# A nanobody against an Abi family protein

The starting design was a 120-residue nanobody, modelled with all three CDR loops against helices and adjoining loops of an Abi family protein from Actinomycetes.

Target: MLQSWFKTYVRVRNICAHHGRLWNRFLGVYPVIPKSRTVRWLNERSVFDTSNPRALERKRLYPVLVSLQSILFTISPHSTWALRLHSLLGKYQRIPLNALGMKANWDTDEFWQEAFEAGS

Starting nanobody: QVQLQESGGGLVQPGGSLRLSCAASGSIYRIIVMGWYRQTPGNQRELVATIGSRGYARYADSLKGRFTISRENAENTVYLQMNSLKPEDTAIYYCKYLLYYDYYTPGPYWGQGTQVTVSS

A model of the two together, with the target as the first chain:
């Protein structure tokens, strides 16, 4: 699991190093979606299940963002990162959330609400 | 200070409907998420519905189709339309706002609660 996540972060870093855009882009890889309930993840775990015709595209940025916050729950439990993300997306509403691979109601998931409250 | 006031509770017969409202007053910089929770004696508060910053909702699975959450941004008010009420829906209903009070301080705020009783 963690090896897959780091490989995905290297891809994201390389895009950024070449001044590439992260939104509305297929990354070509995705972080392995955890099956274990001991790994904090979206409450809607099936959201990336490819057998679901309404599944979100797991090769866009969103699973990377979820995996980063999953790690932050352990290494920086009072991080304000999720609140900063929410504020940034509110500021730049011209970019559709689906261009990041996100649902319009992403901020209602208990995973994200816990992240927002952790920063308070 | 932010204050939340629920209204619209009361006694209703099985099969009936109620509309709860929750108005936020005071200094509010930004609202992140609004929601409704309910609690019966001896139990923890449970999620009923939440609505995100873009107006998209999420519901507890068992309540989907009977309850509808909505928000009025101009009035900082969240609503819960409850239809086809059952005795099992009897509880104290609390609104919750996750919001910034000022530029720096996010935090959950809870209303005082409104009693809903479904009985013949």
């Amino acid at each position: 699991m963690l090896q897959s996540w780091f490989k995905t972060y290297v891809r994201v870093r390389n895009i950024c190093a070449h001044h590439g855009r992260l939104w509305n882009r297929f990354l070509g890889v995705y972080p392995v979606i955890p099956k274990s309930r001991t790994v904090r993840w979206l409450n809607e775990r099936s959201v990336f299940d490819t057998s679901n015709p309404r599944a979100l595209e797991r090769k866009r940025l969103y699973p990377v963002l979820v995996s980063l916050q999953s790690i932050l729950f352990t290494i920086s439990p009072h991080s304000t990162w999720a609140l900063r993300l929410h504020s940034l997306l509110g500021k730049y509403q011209r970019i559709p959330l689906n261009a990041l691979g996100m649902k319009a109601n992403w901020d209602t998931d208990e995973f994200w609400q816990e992240a927002f409250e952790a920063g308070s | 200070q932010v204050q939340l006031q629920e209204s619209g509770g009361g006694l209703v017969q099985p099969g009936g409907s109620l509309r709860l409202s929750c108005a936020a007053s005071g200094s509010i910089y930004r609202i992140i998420v609004m929601g409704w929770y309910r609690q019966t004696p001896g139990n923890q508060r449970e999620l009923v519905a939440t609505i995100g910053s873009r107006g998209y909702a999420r519901y507890a699975d068992s309540l989907k189709g009977r309850f509808t959450i909505s928000r009025e941004n101009a009035e900082n008010t969240v609503y819960l339309q409850m239809n086809s009420l059952k005795p099992e829906d009897t509880a104290i209903y609390y609104c919750k706002y996750l919001l910034y009070y000022d530029y720096y301080t996010p935090g959950p705020y809870w209303g005082q609660g409104t009693q809903v009783t479904v009985s013949s």

All structures were computed, and every binding outcome is a prediction drawn from them, not a measurement. Numbering is sequential along each chain, with no antibody scheme. Each variant mutated the parent, meaning the best nanobody so far.

In CDR1, Ile32 lay against target His86 and Phe116, and Val33 against Asp107. In CDR2, Ser53 hydrogen-bonded to target His86 and Asp107, while Thr50 and Arg58 met target Thr108. In CDR3, Leu98 rested on target Phe116 and Glu117, Lys96 formed a salt bridge with that glutamate, and Tyr100 and Pro106 covered target Leu83.

## CDR3 and the surface around target Leu83 and Phe116

The predicted effect of Gly107Leu on binding, judged against the parent, was a reduction. This CDR3 glycine had no lasting target contact, and the variant could not be placed reliably. Glycine permits backbone angles that leucine disfavors, so the loop may have needed that freedom.

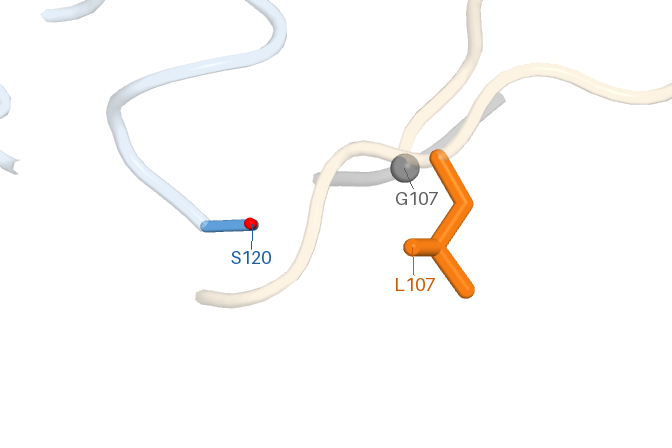
Gly107Leu near target Ser120, with the old side chain gray, the new one orange and the target blue. Only one of the repeated predictions is pictured each time, with dashes for its possible hydrogen bonds; the text counts only contacts that most of the models share.

The variant with Pro106Tyr and Gly107Arg was predicted to bind far more loosely than the parent. The proline had rested against target Leu83 and Ser120, and the new pose was too uncertain to interpret. Adjacent bulky residues may have distorted CDR3, but neither could be blamed alone.

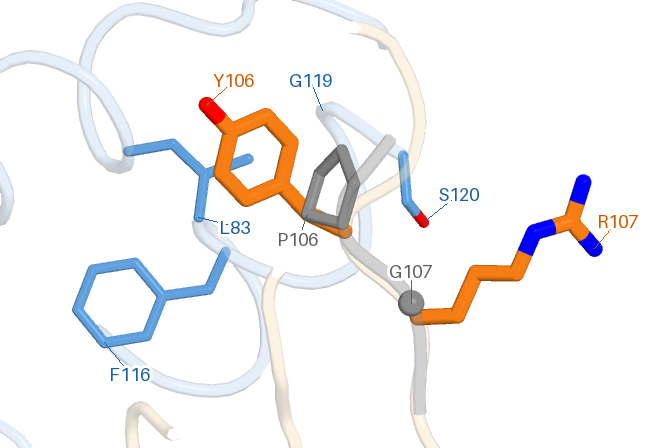
Pro106Tyr and Gly107Arg with target Leu83, Phe116, Gly119 and Ser120.

Carrying Arg54Ala, Leu98Tyr and Tyr100Asn, the nanobody formed a far weaker modelled interaction than the parent. Arg54 in CDR2 had bonded to the backbone of target Leu89 and lain along Leu97, while the CDR3 pair had covered target Phe116, Glu117 and Leu83. No dependable pose emerged. Plausibly, the shorter side chains gave up nonpolar contact and the new tyrosine crowded a space suited to leucine.

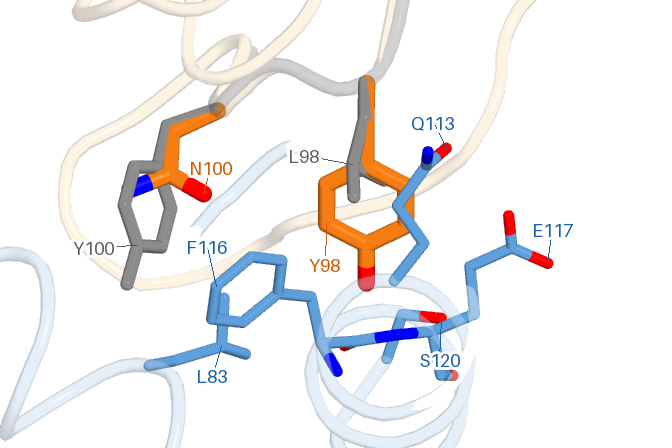
Leu98Tyr and Tyr100Asn laid onto the parent's pose, with target Leu83, Phe116 and Glu117.

The computed effect of Arg30Tyr, Ile32Val and Gly52Arg was a large reduction in binding. In the parent, Arg30 had grazed target His86, Ser87 and Gly90, and Gly52 had brushed target Asp107 and Thr108. The variant's placement was uncertain, but arginine may not have fitted the glycine's space, and valine may have fallen short of target His86 and Phe116.

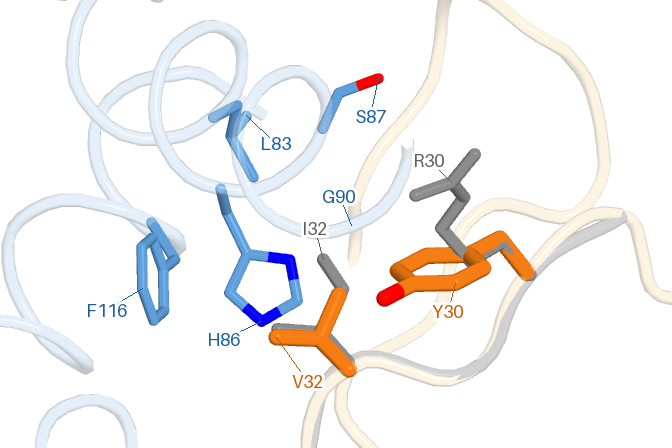
Arg30Tyr and Ile32Val laid onto the parent's pose, with target His86, Ser87 and Phe116.

## The target loop at Asn105 and the surrounding surface

Arg58Phe left the nanobody likely looser than the parent, by prediction. The CDR2 arginine had leaned on target Thr108, and the phenylalanine's contacts could not be established. With target Glu44, Asp109 and Glu110 nearby, a positive side chain probably suited this area better than a nonpolar ring.

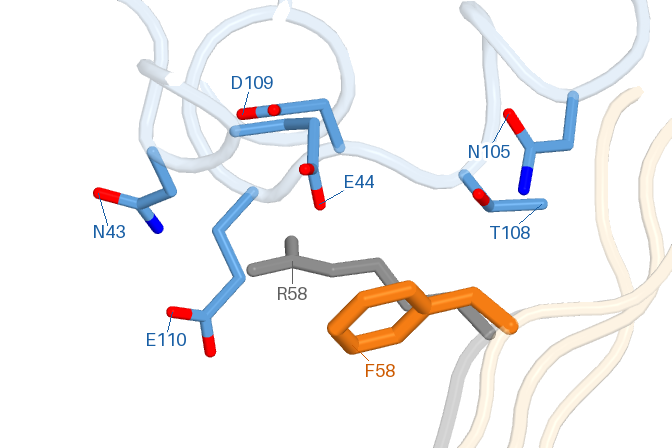
Arg58Phe with target Glu44, Thr108, Asp109 and Glu110.

With Ala57Ile in CDR2, the modelled interaction was weaker than the parent's. The alanine had bonded through its backbone to target Asn105, and the variant had no trustworthy pose. A side chain that branches close to the backbone may have disturbed the geometry of that bond.

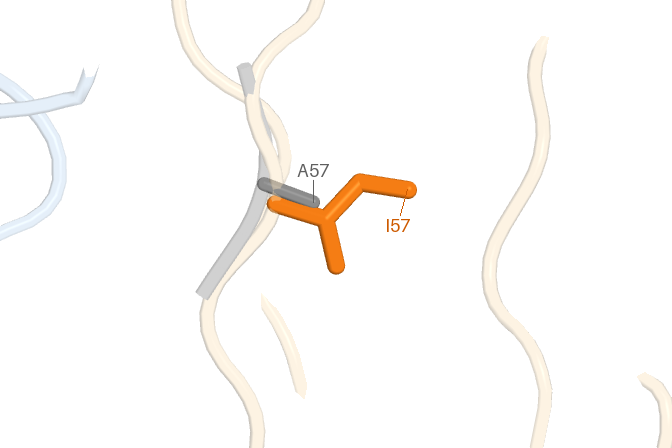
Ala57Ile, with no target residue close enough to be drawn.

The predicted effect of Ala57Ser with Pro106Ala was an improvement, and this variant replaced the starting design as parent. Serine, small like alanine, kept the backbone bond to target Asn105. Ala106 still met target Leu83 and gained a backbone hydrogen bond to Ser120, while nanobody Val33 reached target Gln113. Replacing proline frees a backbone NH and relaxes the loop, which may have helped, although the mutations were not tested separately.

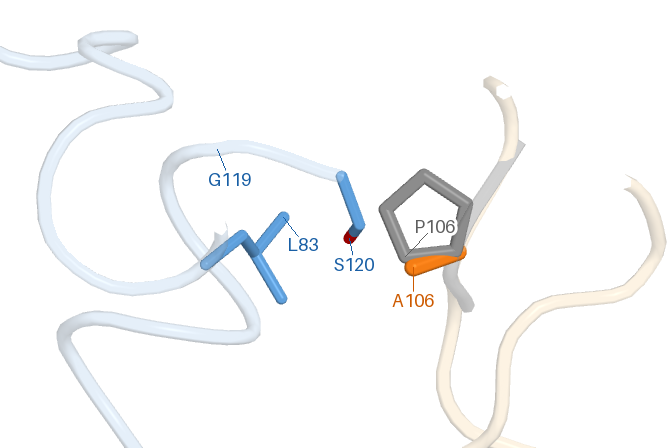
Pro106Ala with target Leu83, Gly119 and Ser120.

The variant with Ile32Leu, Arg54Asn and Ala106Leu was predicted to be on par with the parent and was not kept. It sat in a different pose. Leu32 still met target His86 and Phe116, but Asn54 bonded to the backbone of target Thr108 instead of Leu89, and Leu106 made no lasting contact. The tie therefore said little about each mutation in the original pose.

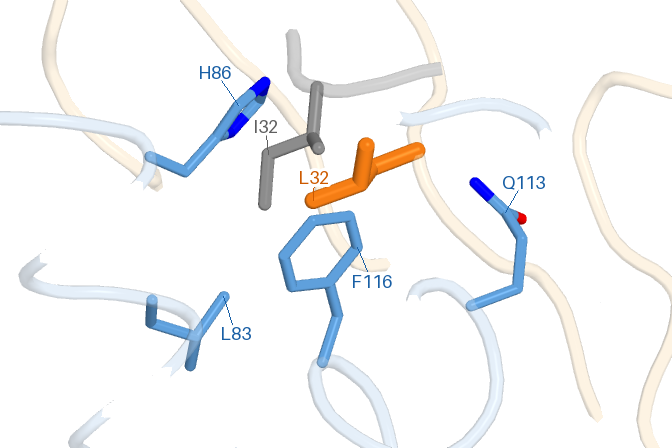
Ile32Leu with target Leu83, His86, Gln113 and Phe116.

## The CDR3 tip and the target's Thr108 to Glu117 stretch

Carrying Tyr103Asp, the nanobody formed a stronger predicted interaction and became the parent. Neither residue at this CDR3 position held a steady contact, although nanobody Val33 now met target Thr108. The contacts did not explain the gain; an indirect effect on loop shape was one possibility.

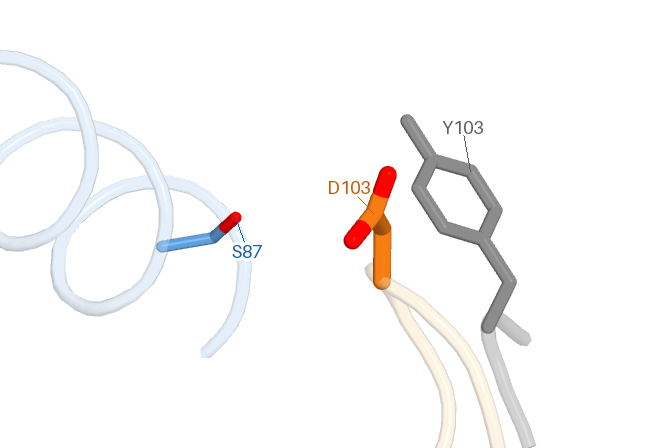
Tyr103Asp near target Ser87, with the old nanobody laid onto the new pose.

The computed effect of Pro108Ser in CDR3 was neutral, so the proline stayed. Serine hydrogen-bonded to target Glu117, which proline had simply rested against. Meanwhile Val33 lost touch with target Thr108, and Tyr100 lost a bond to the backbone of target Leu83. These changes may have cancelled out.

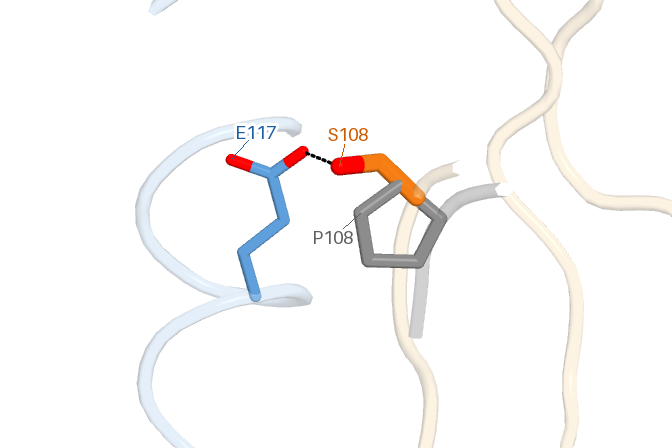
Pro108Ser beside target Glu117.

Together, Val33Ser, Thr50Arg and Pro108Lys were predicted to bind more tightly than the parent, and all were carried forward. Ser33 traded valine's packing for a hydrogen bond to target Gln113. Threonine had reached only target Thr108, whereas the longer Arg50 also bonded to that residue's backbone and to target Gln113, and formed a salt bridge with Glu110. Lys108 kept contact with target Glu117 and added a salt bridge.

Elsewhere, Arg58 gained a bond to the backbone of target Thr108, while Tyr104 left target Arg84 and Ala106 lost its bond to target Ser120. Better charge matching to this acidic stretch was a likely reason for the gain, though no single mutation could be credited.

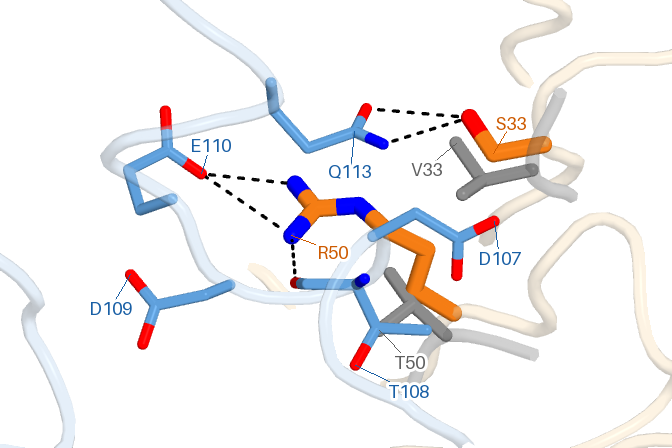
Thr50Arg and Val33Ser with target Asp107, Thr108, Glu110 and Gln113.

With the reversions Asp103Tyr and Ala106Pro, the modelled interaction was weaker than the parent's. Asp103 had only skimmed target Ser87, and tyrosine found no steady partner. Proline met target Ser120 as well as Leu83, but nanobody Tyr100 lost both its packing and its hydrogen bond at target Ser87. This suggested that the mutated positions mattered through how CDR3 presented Tyr100.

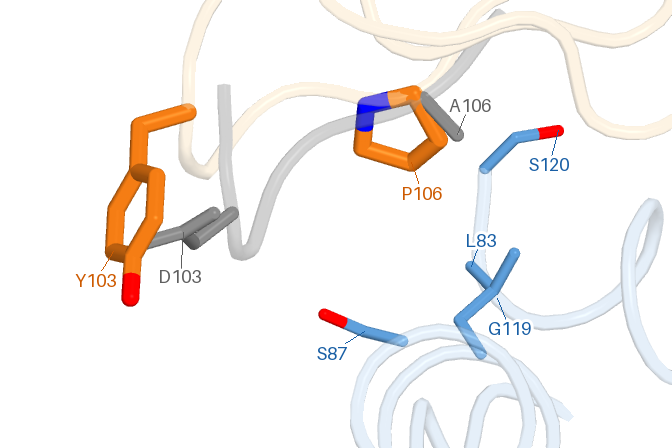
Ala106Pro and Asp103Tyr with target Leu83, Ser87, Gly119 and Ser120.

The predicted effect of Ile32Leu, Arg50Thr and Arg54Asn was a reduction in binding. Leu32 kept the same partners, but Thr50 retained only packing against target Thr108, without the salt bridge or hydrogen bonds. Asn54 gave up target Leu89, Gln93 and Leu97 for a bond to the Ala104 backbone. Arg58 and Tyr100 also lost contacts, while Leu47 and Tyr104 gained some. Arg50Thr was the natural suspect, since the other mutations had appeared in a neutral variant, but that variant's different pose limited the comparison.

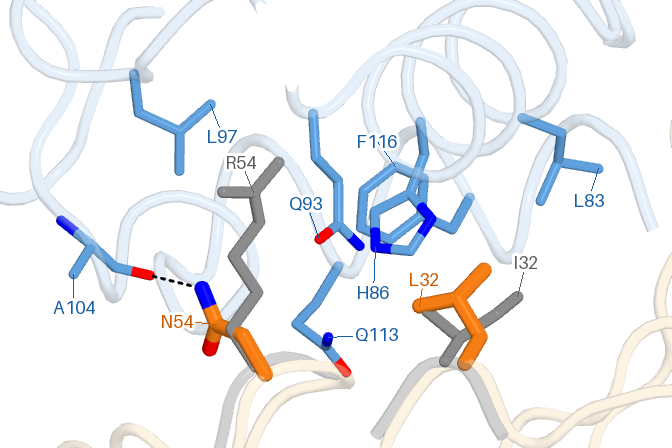
Ile32Leu and Arg54Asn with target His86, Gln93, Leu97, Ala104 and Phe116.

## CDR1 and the rim of the interface

The Tyr101Glu variant was expected to bind about as well as the parent, which was retained. Neither side chain at this CDR3 position engaged the target steadily. Tyr104 gained contact with target Arg84, while Arg50 lost its bond to target Gln113 and Lys108 its packing against target Glu117, with no evident net effect.

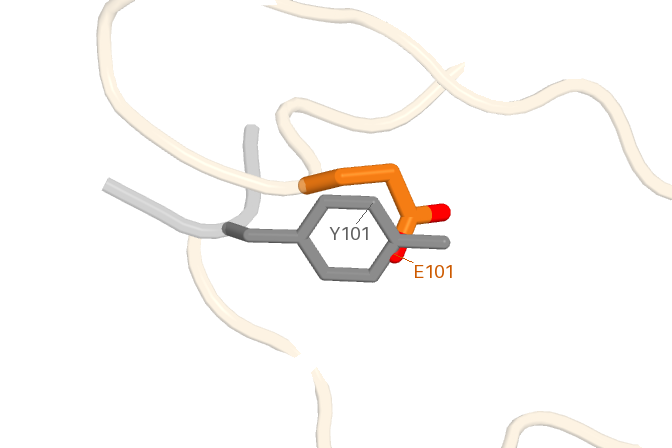
Tyr101Glu, with no target residue near enough to show.

Carrying Tyr29Ser in CDR1, the nanobody matched the parent in predicted binding, and the mutation was set aside. Neither residue had a lasting target contact, so the ring appeared dispensable.

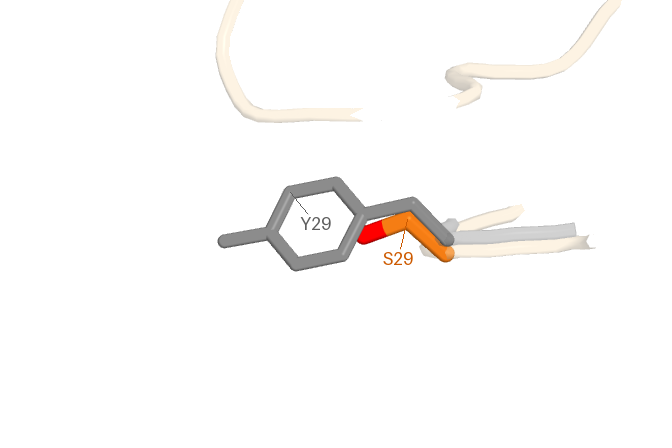
Tyr29Ser, with no target residue within drawing range.

The computed effect of Tyr101Glu with Asp102Glu was neutral, leaving the parent unchanged. Neither CDR3 position held the target before or after. As with Tyr101Glu alone, Tyr104 met target Arg84 and Arg50 lost its bond to target Gln113, so lengthening the neighboring acid seemed to matter little.

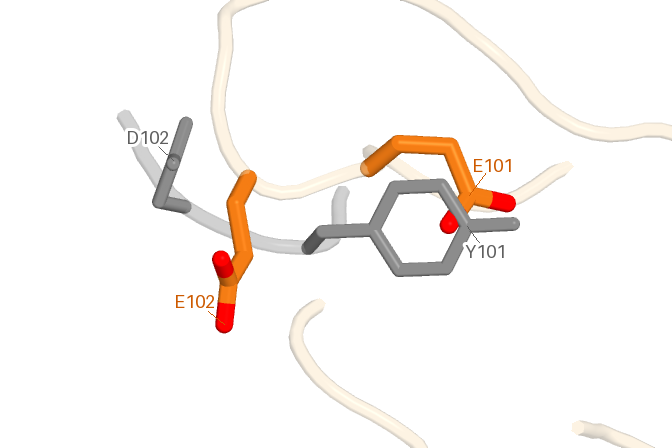
Tyr101Glu and Asp102Glu, with no target residue close enough to appear.

The variant with Ser33His and Tyr56Leu was predicted to be far looser than the parent. His33 bonded to target Glu117 as well as Gln113, and Leu56 met target Thr108, whereas tyrosine had covered Ala104 and Asn105. Lys108 gained contacts, but Arg50 came away from target Thr108 and Ser53 lost its bond to target His86. Either mutation could have unseated CDR2, and the new bonds apparently did not compensate.

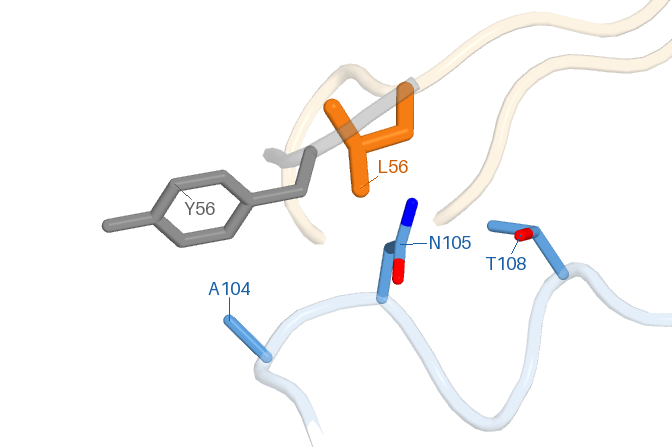
Tyr56Leu with target Ala104, Asn105 and Thr108.

With Arg30Met in CDR1, the modelled interaction matched the parent's, and arginine was retained. Methionine dropped the hydrogen bond to target Ser87, while Tyr104 picked up target Arg84. That peripheral bond was probably worth little, perhaps because water competes well at an interface's edge.

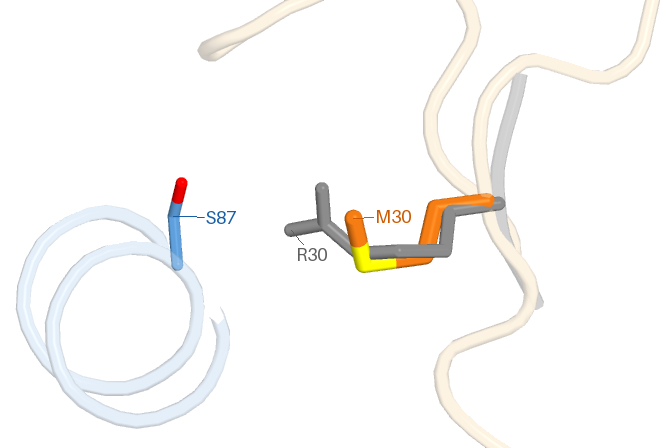
Arg30Met beside target Ser87.

## The whole interface

The best design carried Val33Ser, Thr50Arg, Ala57Ser, Tyr103Asp, Pro106Ala and Pro108Lys. Its predicted binding was far better than the starting design's, with moderate confidence in the modelled interface.

Final nanobody: QVQLQESGGGLVQPGGSLRLSCAASGSIYRIISMGWYRQTPGNQRELVARIGSRGYSRYADSLKGRFTISRENAENTVYLQMNSLKPEDTAIYYCKYLLYYDDYTAGKYWGQGTQVTVSS

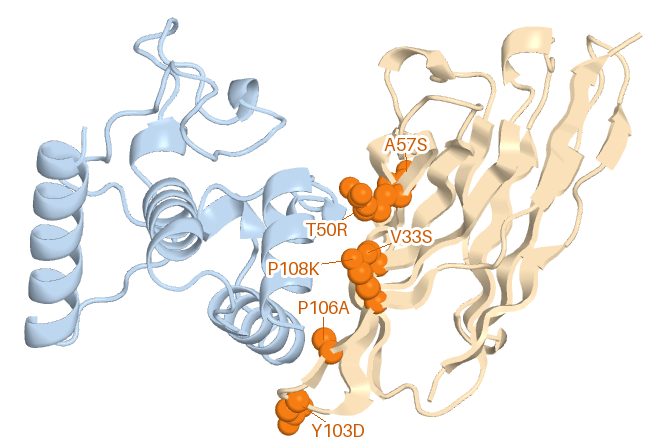
The final complex, with the target pale blue, the nanobody pale orange and side chains that differ from the start as orange spheres.

The predictions favored long, positive side chains facing the target's acids: Arg50 at Glu110, Arg58 at Glu44, and Lys96 and Lys108 at Glu117. Small polar residues sat among them, with Ser33 bonding to target Gln113, Ser53 to target His86 and Asp107, and the Ser57 backbone to target Asn105. Aliphatic Ile32 and Leu98 covered target Phe116, aromatic Tyr56 covered target Ala104 and Asn105, and Tyr100 engaged target Leu83, His86 and Ser87, while Arg54 reached the backbone of target Leu89. Most of these roles were inferred from contacts and combined mutations.

In CDR3, the models preferred Asp103, Ala106 and Gly107, whereas nanobody positions 29, 30, 101 and 102 accepted some changes without gain. They argued against bulk at 57 and 107, phenylalanine at 58, and combinations that stripped away the CDR2 arginines' contacts or pulled Tyr56 or Tyr100 off the target.